# Interface edits in a minibinder against an ABM domain protein

The binder covered a mostly helical surface on an ABM domain-containing protein from Spirochaetota. One stretch of this surface presented isoleucine, threonine and leucine side chains among charged residues, and a second contributed a histidine and an arginine.

Target sequence: MYVIIVDIIVKDGFEDRYRDAVMIHARTCLSLEESCLRFDVLQAPGDARRFTLCEAYPDEATFMNVHRKTAHFERYLETTTAWVQSKDARTFTRLYPED

Starting minibinder, 76 residues: NALEEWARETFEELLREARENGLSAEELVDMLWEALMEREFESYAEKDRVMDLFFKLLKEAVREAASSSSSSSSSQ

Modelled complex:
């Protein structure tokens, strides 16, 4: 299983807009993509600008060729890119729990 | 309650419009997004409840469409 953790810091004043957008995006992924197995949206309790996303897909090819090419992924990027101060994505193979 | 009733009515209207115009589930999501951003909510908790209801109804509609196609070929 292919896991992606994205750490995001939004620009000052965009916290609520980003939260709304990413909450719709996460729900869209889980509703329309059968291969989106997990989409957690986390916000730091002490810093409203800091978000962490934890996503899971069957493999890297599915993430790259299906998820990243969906219309809703493109909309999410178009909508939110200007609001983001920094983004750091890390990718993992999930060793436990097993598939 | 009035918020949930509004949300159900809004979803049904947008779903009907999407079906009449041959729009995809992706395009219906765009319409839901616009409705969520255009309405003023008293709190984030209210907006979150409407998001939950919209996407619950969306999943049901998508599942029913797939199930109807399959079920007409298979006994249930």
């Amino acid at each position: 299983m292919y896991v992606i953790i994205v750490d995001i810091i939004v620009k000052d004043g965009f916290e609520d807009r980003y939260r709304d957008a990413v909450m719709i995006h996460a729900r869209t992924c889980l509703s329309l993509e059968e291969s989106c197995l997990r989409f957690d949206v986390l916000q730091a309790p002490g810093d409203a600008r800091r978000f962490t996303l934890c996503e899971a897909y069957p493999d890297e090819a599915t993430f790259m060729n299906v998820h990243r090419k969906t219309a809703h992924f493109e909309r999410y990027l178009e909508t939110t890119t200007a609001w983001v101060q920094s983004k750091d994505a890390r990718t993992f193979t999930r060793l436990y729990p097993e598939d | 309650n009035a918020l949930e009733e509004w949300a159900r009515e809004t979803f049904e209207e947008l779903l009907r419009e999407a079906r009449e115009n041959g729009l995809s589930a992706e395009e219906l999501v765009d319409m839901l997004w616009e409705a969520l951003m255009e309405r003023e909510f008293e709190s984030y908790a209210e907006k979150d409840r409407v998001m939950d209801l919209f996407f619950k109804l969306l999943k049901e509609a998508v599942r029913e469409a797939a199930s109807s196609s399959s079920s007409s070929s298979s006994s249930q």

All structures and effects described here were computed, and none was confirmed by experiment. Each trial made one edit to the parent sequence, meaning the best design up to that point.

The starting binder used its second and third helices. In helix 2, W33 lay against target A21, I24, R75 and T79, while E26 and D30 engaged target H72 and R75, respectively. Helix 3 ran along the target from R19 to L32.

## Helix 3 and the surface around target I24

In trial 1, predicted affinity for the target was greatly reduced after F55L. Binder F55, in helix 3, had rested on target I24, R27 and T28, whereas the leucine variant could not be placed reliably. The smaller side chain may have been unable to replace the broad face of the ring, although no dependable contacts were available to show this.

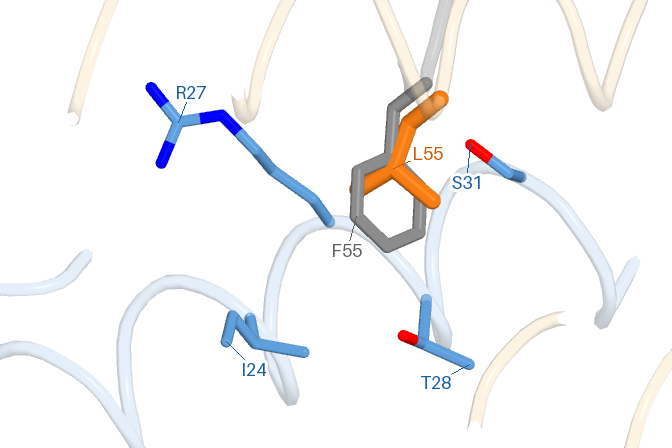
F55L beside target I24, R27, T28 and S31, with the old side chain in gray, the new one in orange and target residues in blue. These views use one predicted model apiece and draw its polar contacts as dashes; the text counts only contacts that most of the models share.

In trial 2, F55Y in the binder weakened predicted binding. Tyrosine stayed against target R27 and T28 and formed a hydrogen bond to T28, but lost target I24. The new bond apparently did not repay the loss of nonpolar contact.

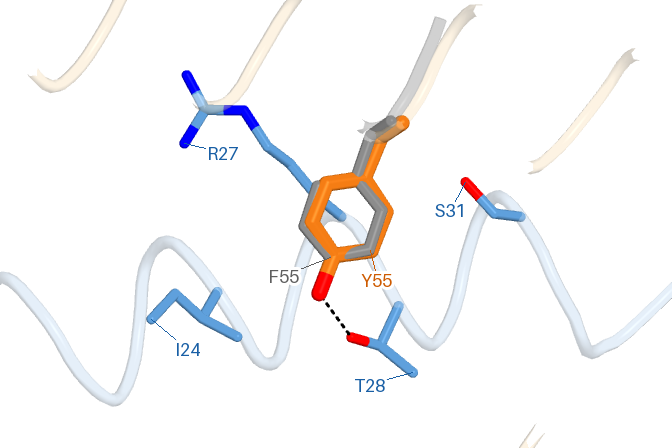
F55Y with target I24, R27, T28 and S31.

Per the model, S67A in trial 3 probably did not alter affinity, and it was not retained. Neither serine nor alanine made a lasting target contact from this position, late in helix 3.

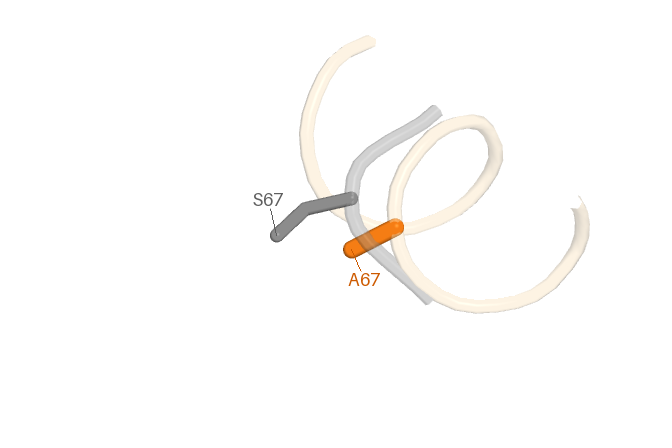
S67A, with no target residue near enough to be drawn.

With M51V in trial 4, the parent sequence remained by far the better predicted binder. Binder M51 had reached from helix 3 to target I24 and R27, while valine reached only R27. Binder L36 and M37 also lost target I24 and D20, respectively. The short, branched valine seemed unable to span the distance covered by the flexible methionine.

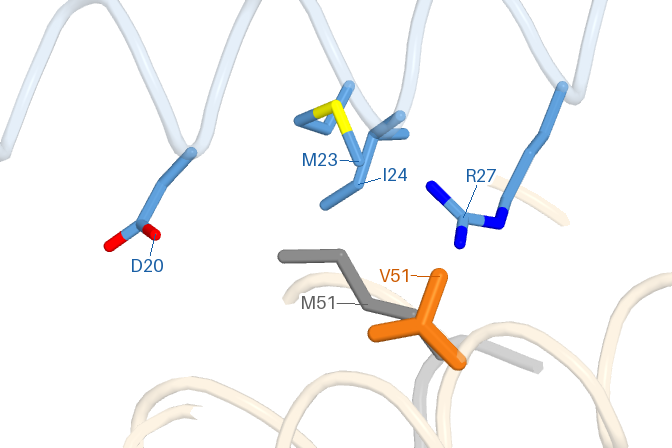
M51V among target D20, M23, I24 and R27.

## The middle of helix 2

Taken on its own, L36S in trial 5 appeared to strongly disfavor binding in the prediction. Leucine had met target I24, but serine held no consistent contact, and binder V29 and W33 lost target T28 and T79, respectively. Polar contacts appeared elsewhere, including a hydrogen bond from binder W33 to target D20, yet evidently did not compensate for the lost hydrophobic packing.

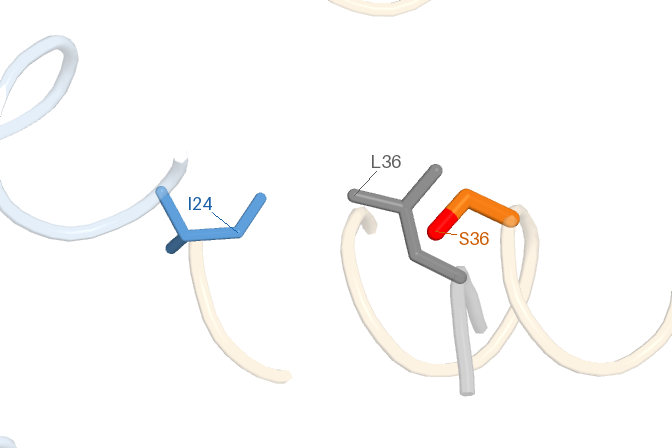
L36S next to target I24.

In trial 6, computed affinity was essentially unchanged after E34Y, and the edit was dropped. Neither side chain engaged the target steadily. Elsewhere, binder Y44 gained a hydrogen bond to target D16, and binder D48 moved its salt bridge from target R27 to R19, without apparent net benefit.

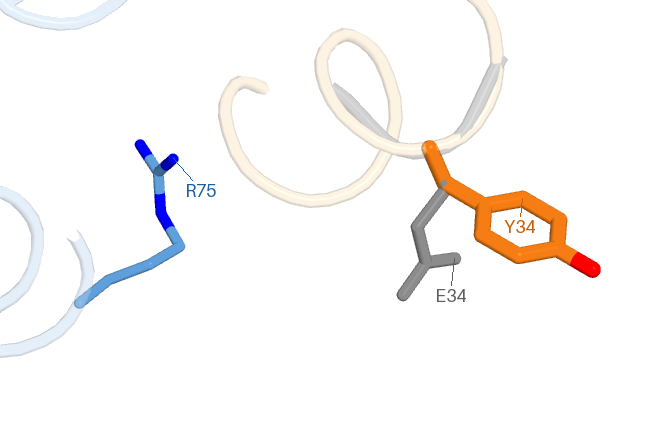
E34Y near target R75.

## The rim at target S31, H72 and R19

In trial 7, K59R in helix 3 strengthened predicted binding and entered the parent sequence. Lysine had simply lain against target S31, whereas arginine also formed a hydrogen bond to it, plausibly because its guanidinium group offered more reach and more donors. Binder M51 also gained target M23. Binder Y44 bonded to target D16 and binder D48 switched to target R19, but both changes had accompanied the neutral E34Y, making them less likely explanations.

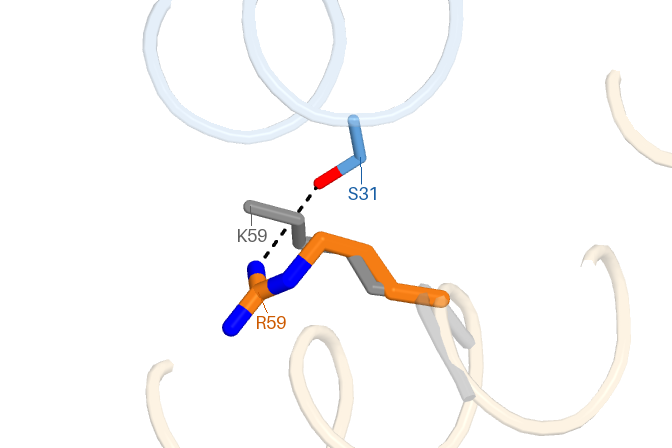
K59R beside target S31.

According to the model, E26L in trial 8 probably lowered affinity. Binder E26, early in helix 2, had contacted target A71 and H72, with hydrogen bonds to both the backbone and the side chain of H72. Leucine kept the packing but could form neither bond. Binder V29, W33 and L36 each lost a contact too, suggesting that the glutamate helped to seat the helix.

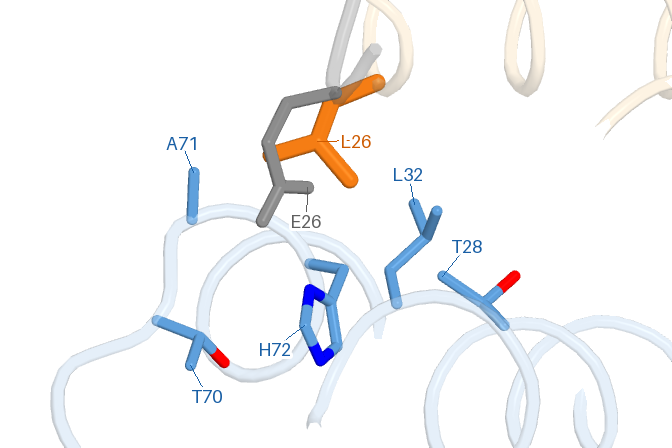
E26L with target T28, L32, T70, A71 and H72.

Once Y44N was made in trial 9, the parent sequence was outperformed as a predicted binder, and the edit was carried forward with K59R. Tyrosine, early in helix 3, had contacted target D16 and R19 and formed a hydrogen bond to D16. Asparagine retained only the contact with R19, so the contacts did not explain the gain.

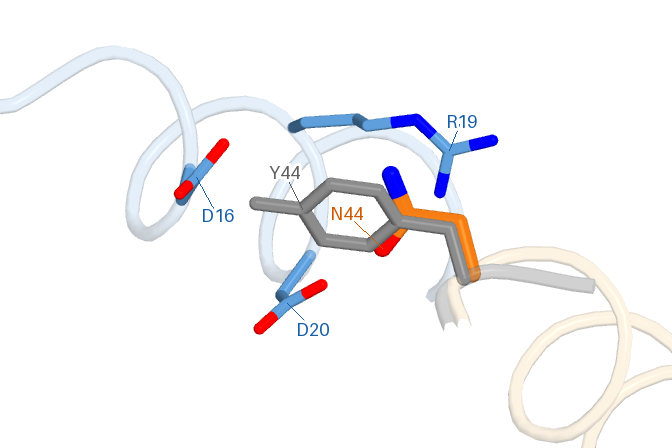
Y44N near target D16, R19 and D20.

## The central patch and its borders at target L32 and H72

By itself, F55R in trial 10 appeared to heavily disfavor modelled binding. The binder shifted, and the arginine lay against target L30 and S31 instead of I24, R27 and T28. Binder W33 lost target A21 and T79. Although salt bridges formed from binder E26 to target R75 and from binder R63 to target E34, a positive charge probably suited neither the nonpolar patch nor the neighboring target R27.

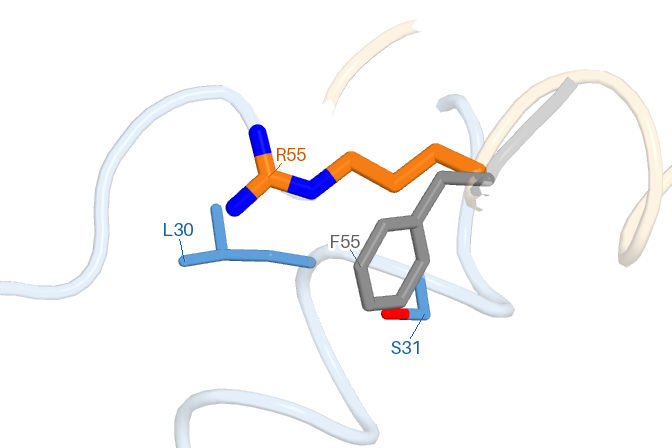
F55R with target L30 and S31, the old binder superimposed on the new pose.

In trial 11, expected affinity stayed about the same after A25L, which was not kept. Both side chains met target L32 from helix 2, but binder L58 lost its own contact with that residue. The added bulk may merely have exchanged one hydrophobic contact for another.

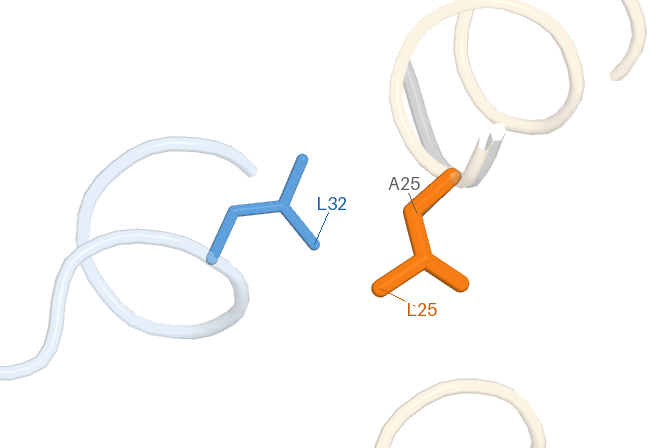
A25L beside target L32.

In trial 12, E26Y weakened computed binding. Tyrosine lay against target T28, L32 and H72, giving up target A71 and both hydrogen bonds to H72. As with leucine, packing seemed a poor substitute for the polar interactions of the carboxylate.

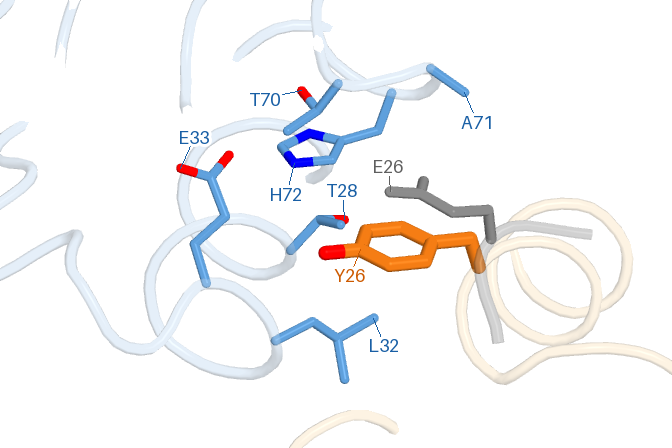
E26Y among target T28, L32, E33, T70, A71 and H72.

Per the model, M51R in trial 13 probably lowered affinity by a wide margin. Arginine still reached target M23 and I24, but no longer packed against target R27, and its charge lay close to both R19 and R27. Binder R59 also lost its hydrogen bond to target S31. Repulsion was a likely cause, and together with M51V the result suggested that this position needed length without positive charge.

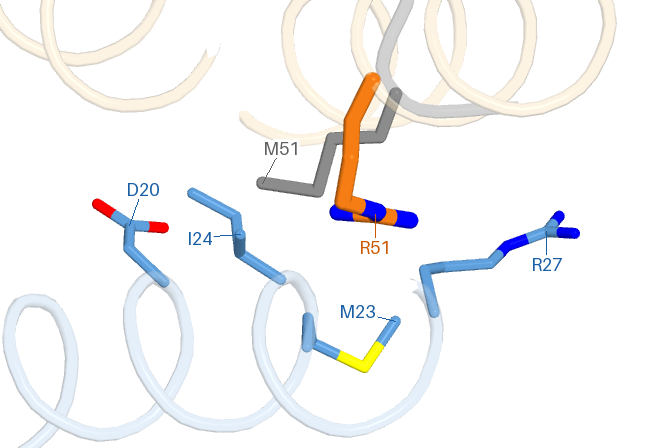
M51R with target D20, M23, I24 and R27.

When F55T was introduced in trial 14, the parent sequence remained much the better binder in the prediction. Threonine only grazed target R27 and S31, with no hold on I24 or T28. Binder W33 lost target A21 and T79 and formed a hydrogen bond to target T28, so removing the ring from helix 3 apparently disturbed helix 2 as well.

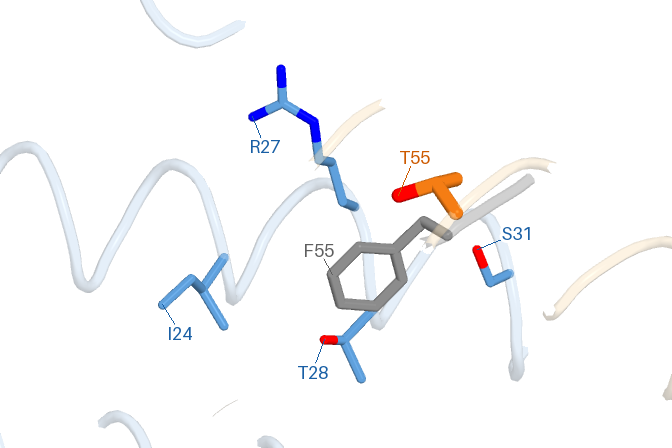
F55T beside target I24, R27, T28 and S31.

Considered alone, E26R in trial 15 appeared to disfavor predicted binding. Arginine kept target A71 but lost all contact with H72. Aliphatic, aromatic and basic replacements had thus each removed the hydrogen bonds to target H72, the most plausible common cause of their decline.

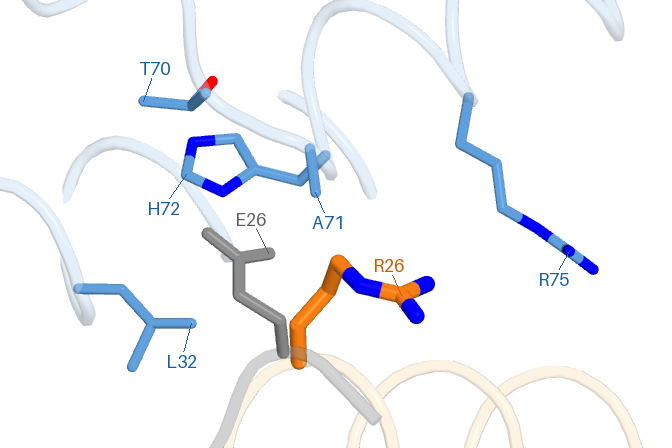
E26R near target L32, T70, A71, H72 and R75.

## Helix 3 along target R19 to L32

In trial 16, modelled affinity fell sharply after F55V. Valine contacted only target R27, and binder W33 rearranged as it had with threonine. The similar behavior of these similarly shaped residues, one polar and one nonpolar, implied that hydrophobicity without sufficient size was not enough.

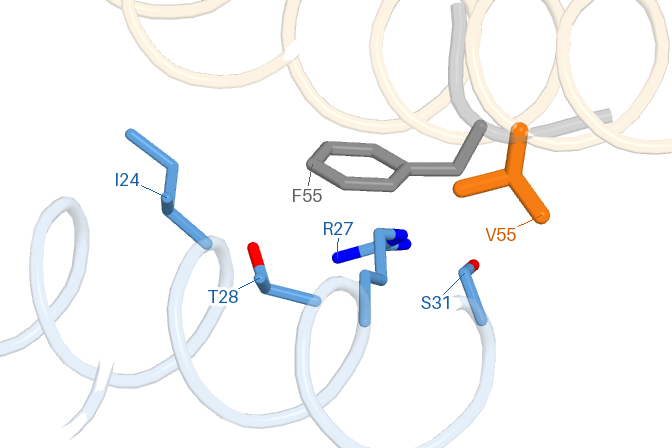
F55V with target I24, R27, T28 and S31.

In trial 17, F55Q weakened predicted binding. Glutamine retained target R27 but lost I24 and T28, and binder L36 also came away from target I24. A flexible amide presumably covered this patch less well than a flat ring. The contacts did not reveal why the penalty was milder than with valine.

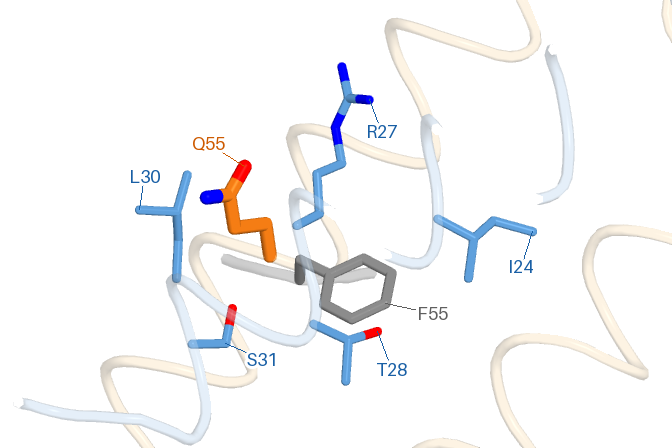
F55Q among target I24, R27, T28, L30 and S31.

By the model's estimate, V62I in trial 18 probably left affinity as it was, and valine was retained. Valine had only brushed target L32, and isoleucine made similarly marginal contact with target S31 and L32. Binder E26 gained target L32 as binder L58 lost it, consistent with a small redistribution at the edge of the interface.

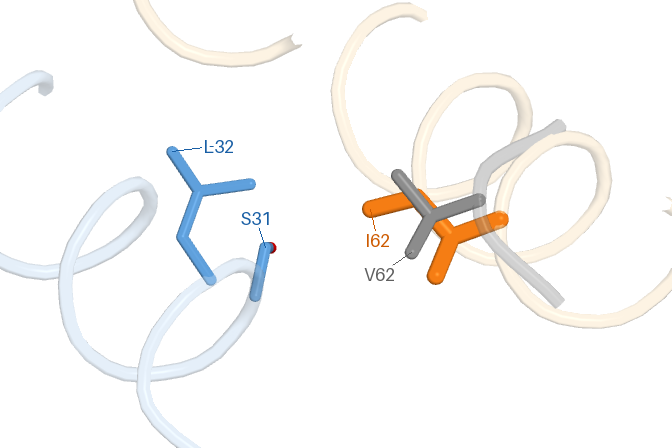
V62I near target S31 and L32.

With D48L in trial 19, the parent sequence was again the better predicted binder. Aspartate had formed a salt bridge with target R19, whereas leucine scarcely reached target M23 and R27. Binder N44 gained a hydrogen bond to target R19, but the positive charge of binder K47 now lay near that arginine, and binder M51 lost target M23. The acid had probably helped to balance this basic region.

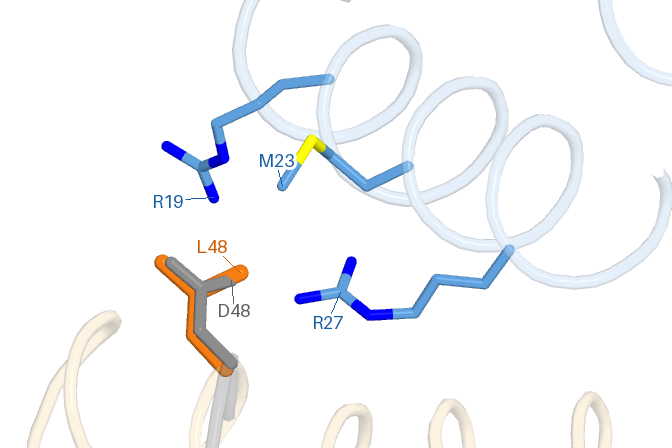
D48L beside target R19, M23 and R27.

## The complete interface

The best design was Y44N+K59R. It was predicted to bind far better than the starting design, and its interface was modelled with confidence.

Final sequence: NALEEWARETFEELLREARENGLSAEELVDMLWEALMEREFESNAEKDRVMDLFFKLLREAVREAASSSSSSSSSQ

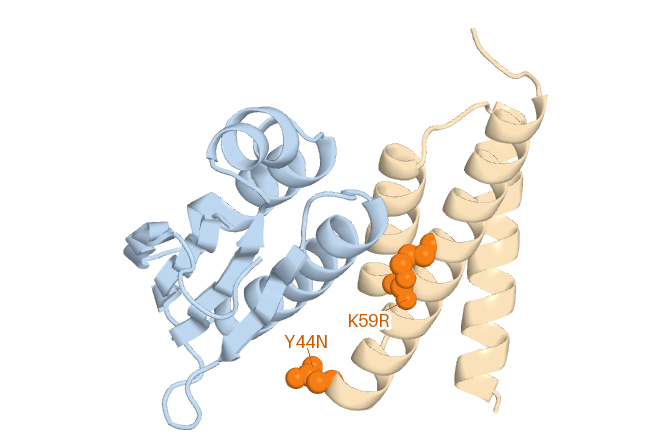
The whole final complex, with the target in pale blue, the binder in pale orange and the side chains changed by Y44N+K59R as orange spheres.

The predictions favored a hydrophobic center around target I24, formed by binder L36, M51 and F55. Phenylalanine was preferred at position 55 over every replacement tried, with tyrosine and glutamine costing less than the rest. Position 51 favored the long, uncharged methionine, and position 36 favored leucine over a small polar residue. Binder W33 bridged the two target stretches, and binder D30, K47 and D52 formed salt bridges with target R75, D20 and R27, respectively, although none of these was edited.

Around that center, the predictions favored polar binder residues: glutamate at 26 for hydrogen bonds to target H72, aspartate at 48 for a salt bridge to target R19, arginine at 59 for a hydrogen bond to target S31, and asparagine over tyrosine at 44. The edits at binder positions 25, 34, 62 and 67 made little difference. The changes to avoid, by these predictions, were shrinking the side chains over target I24, placing positive charge at binder position 51 or 55, and removing the acids that faced target H72 and R19.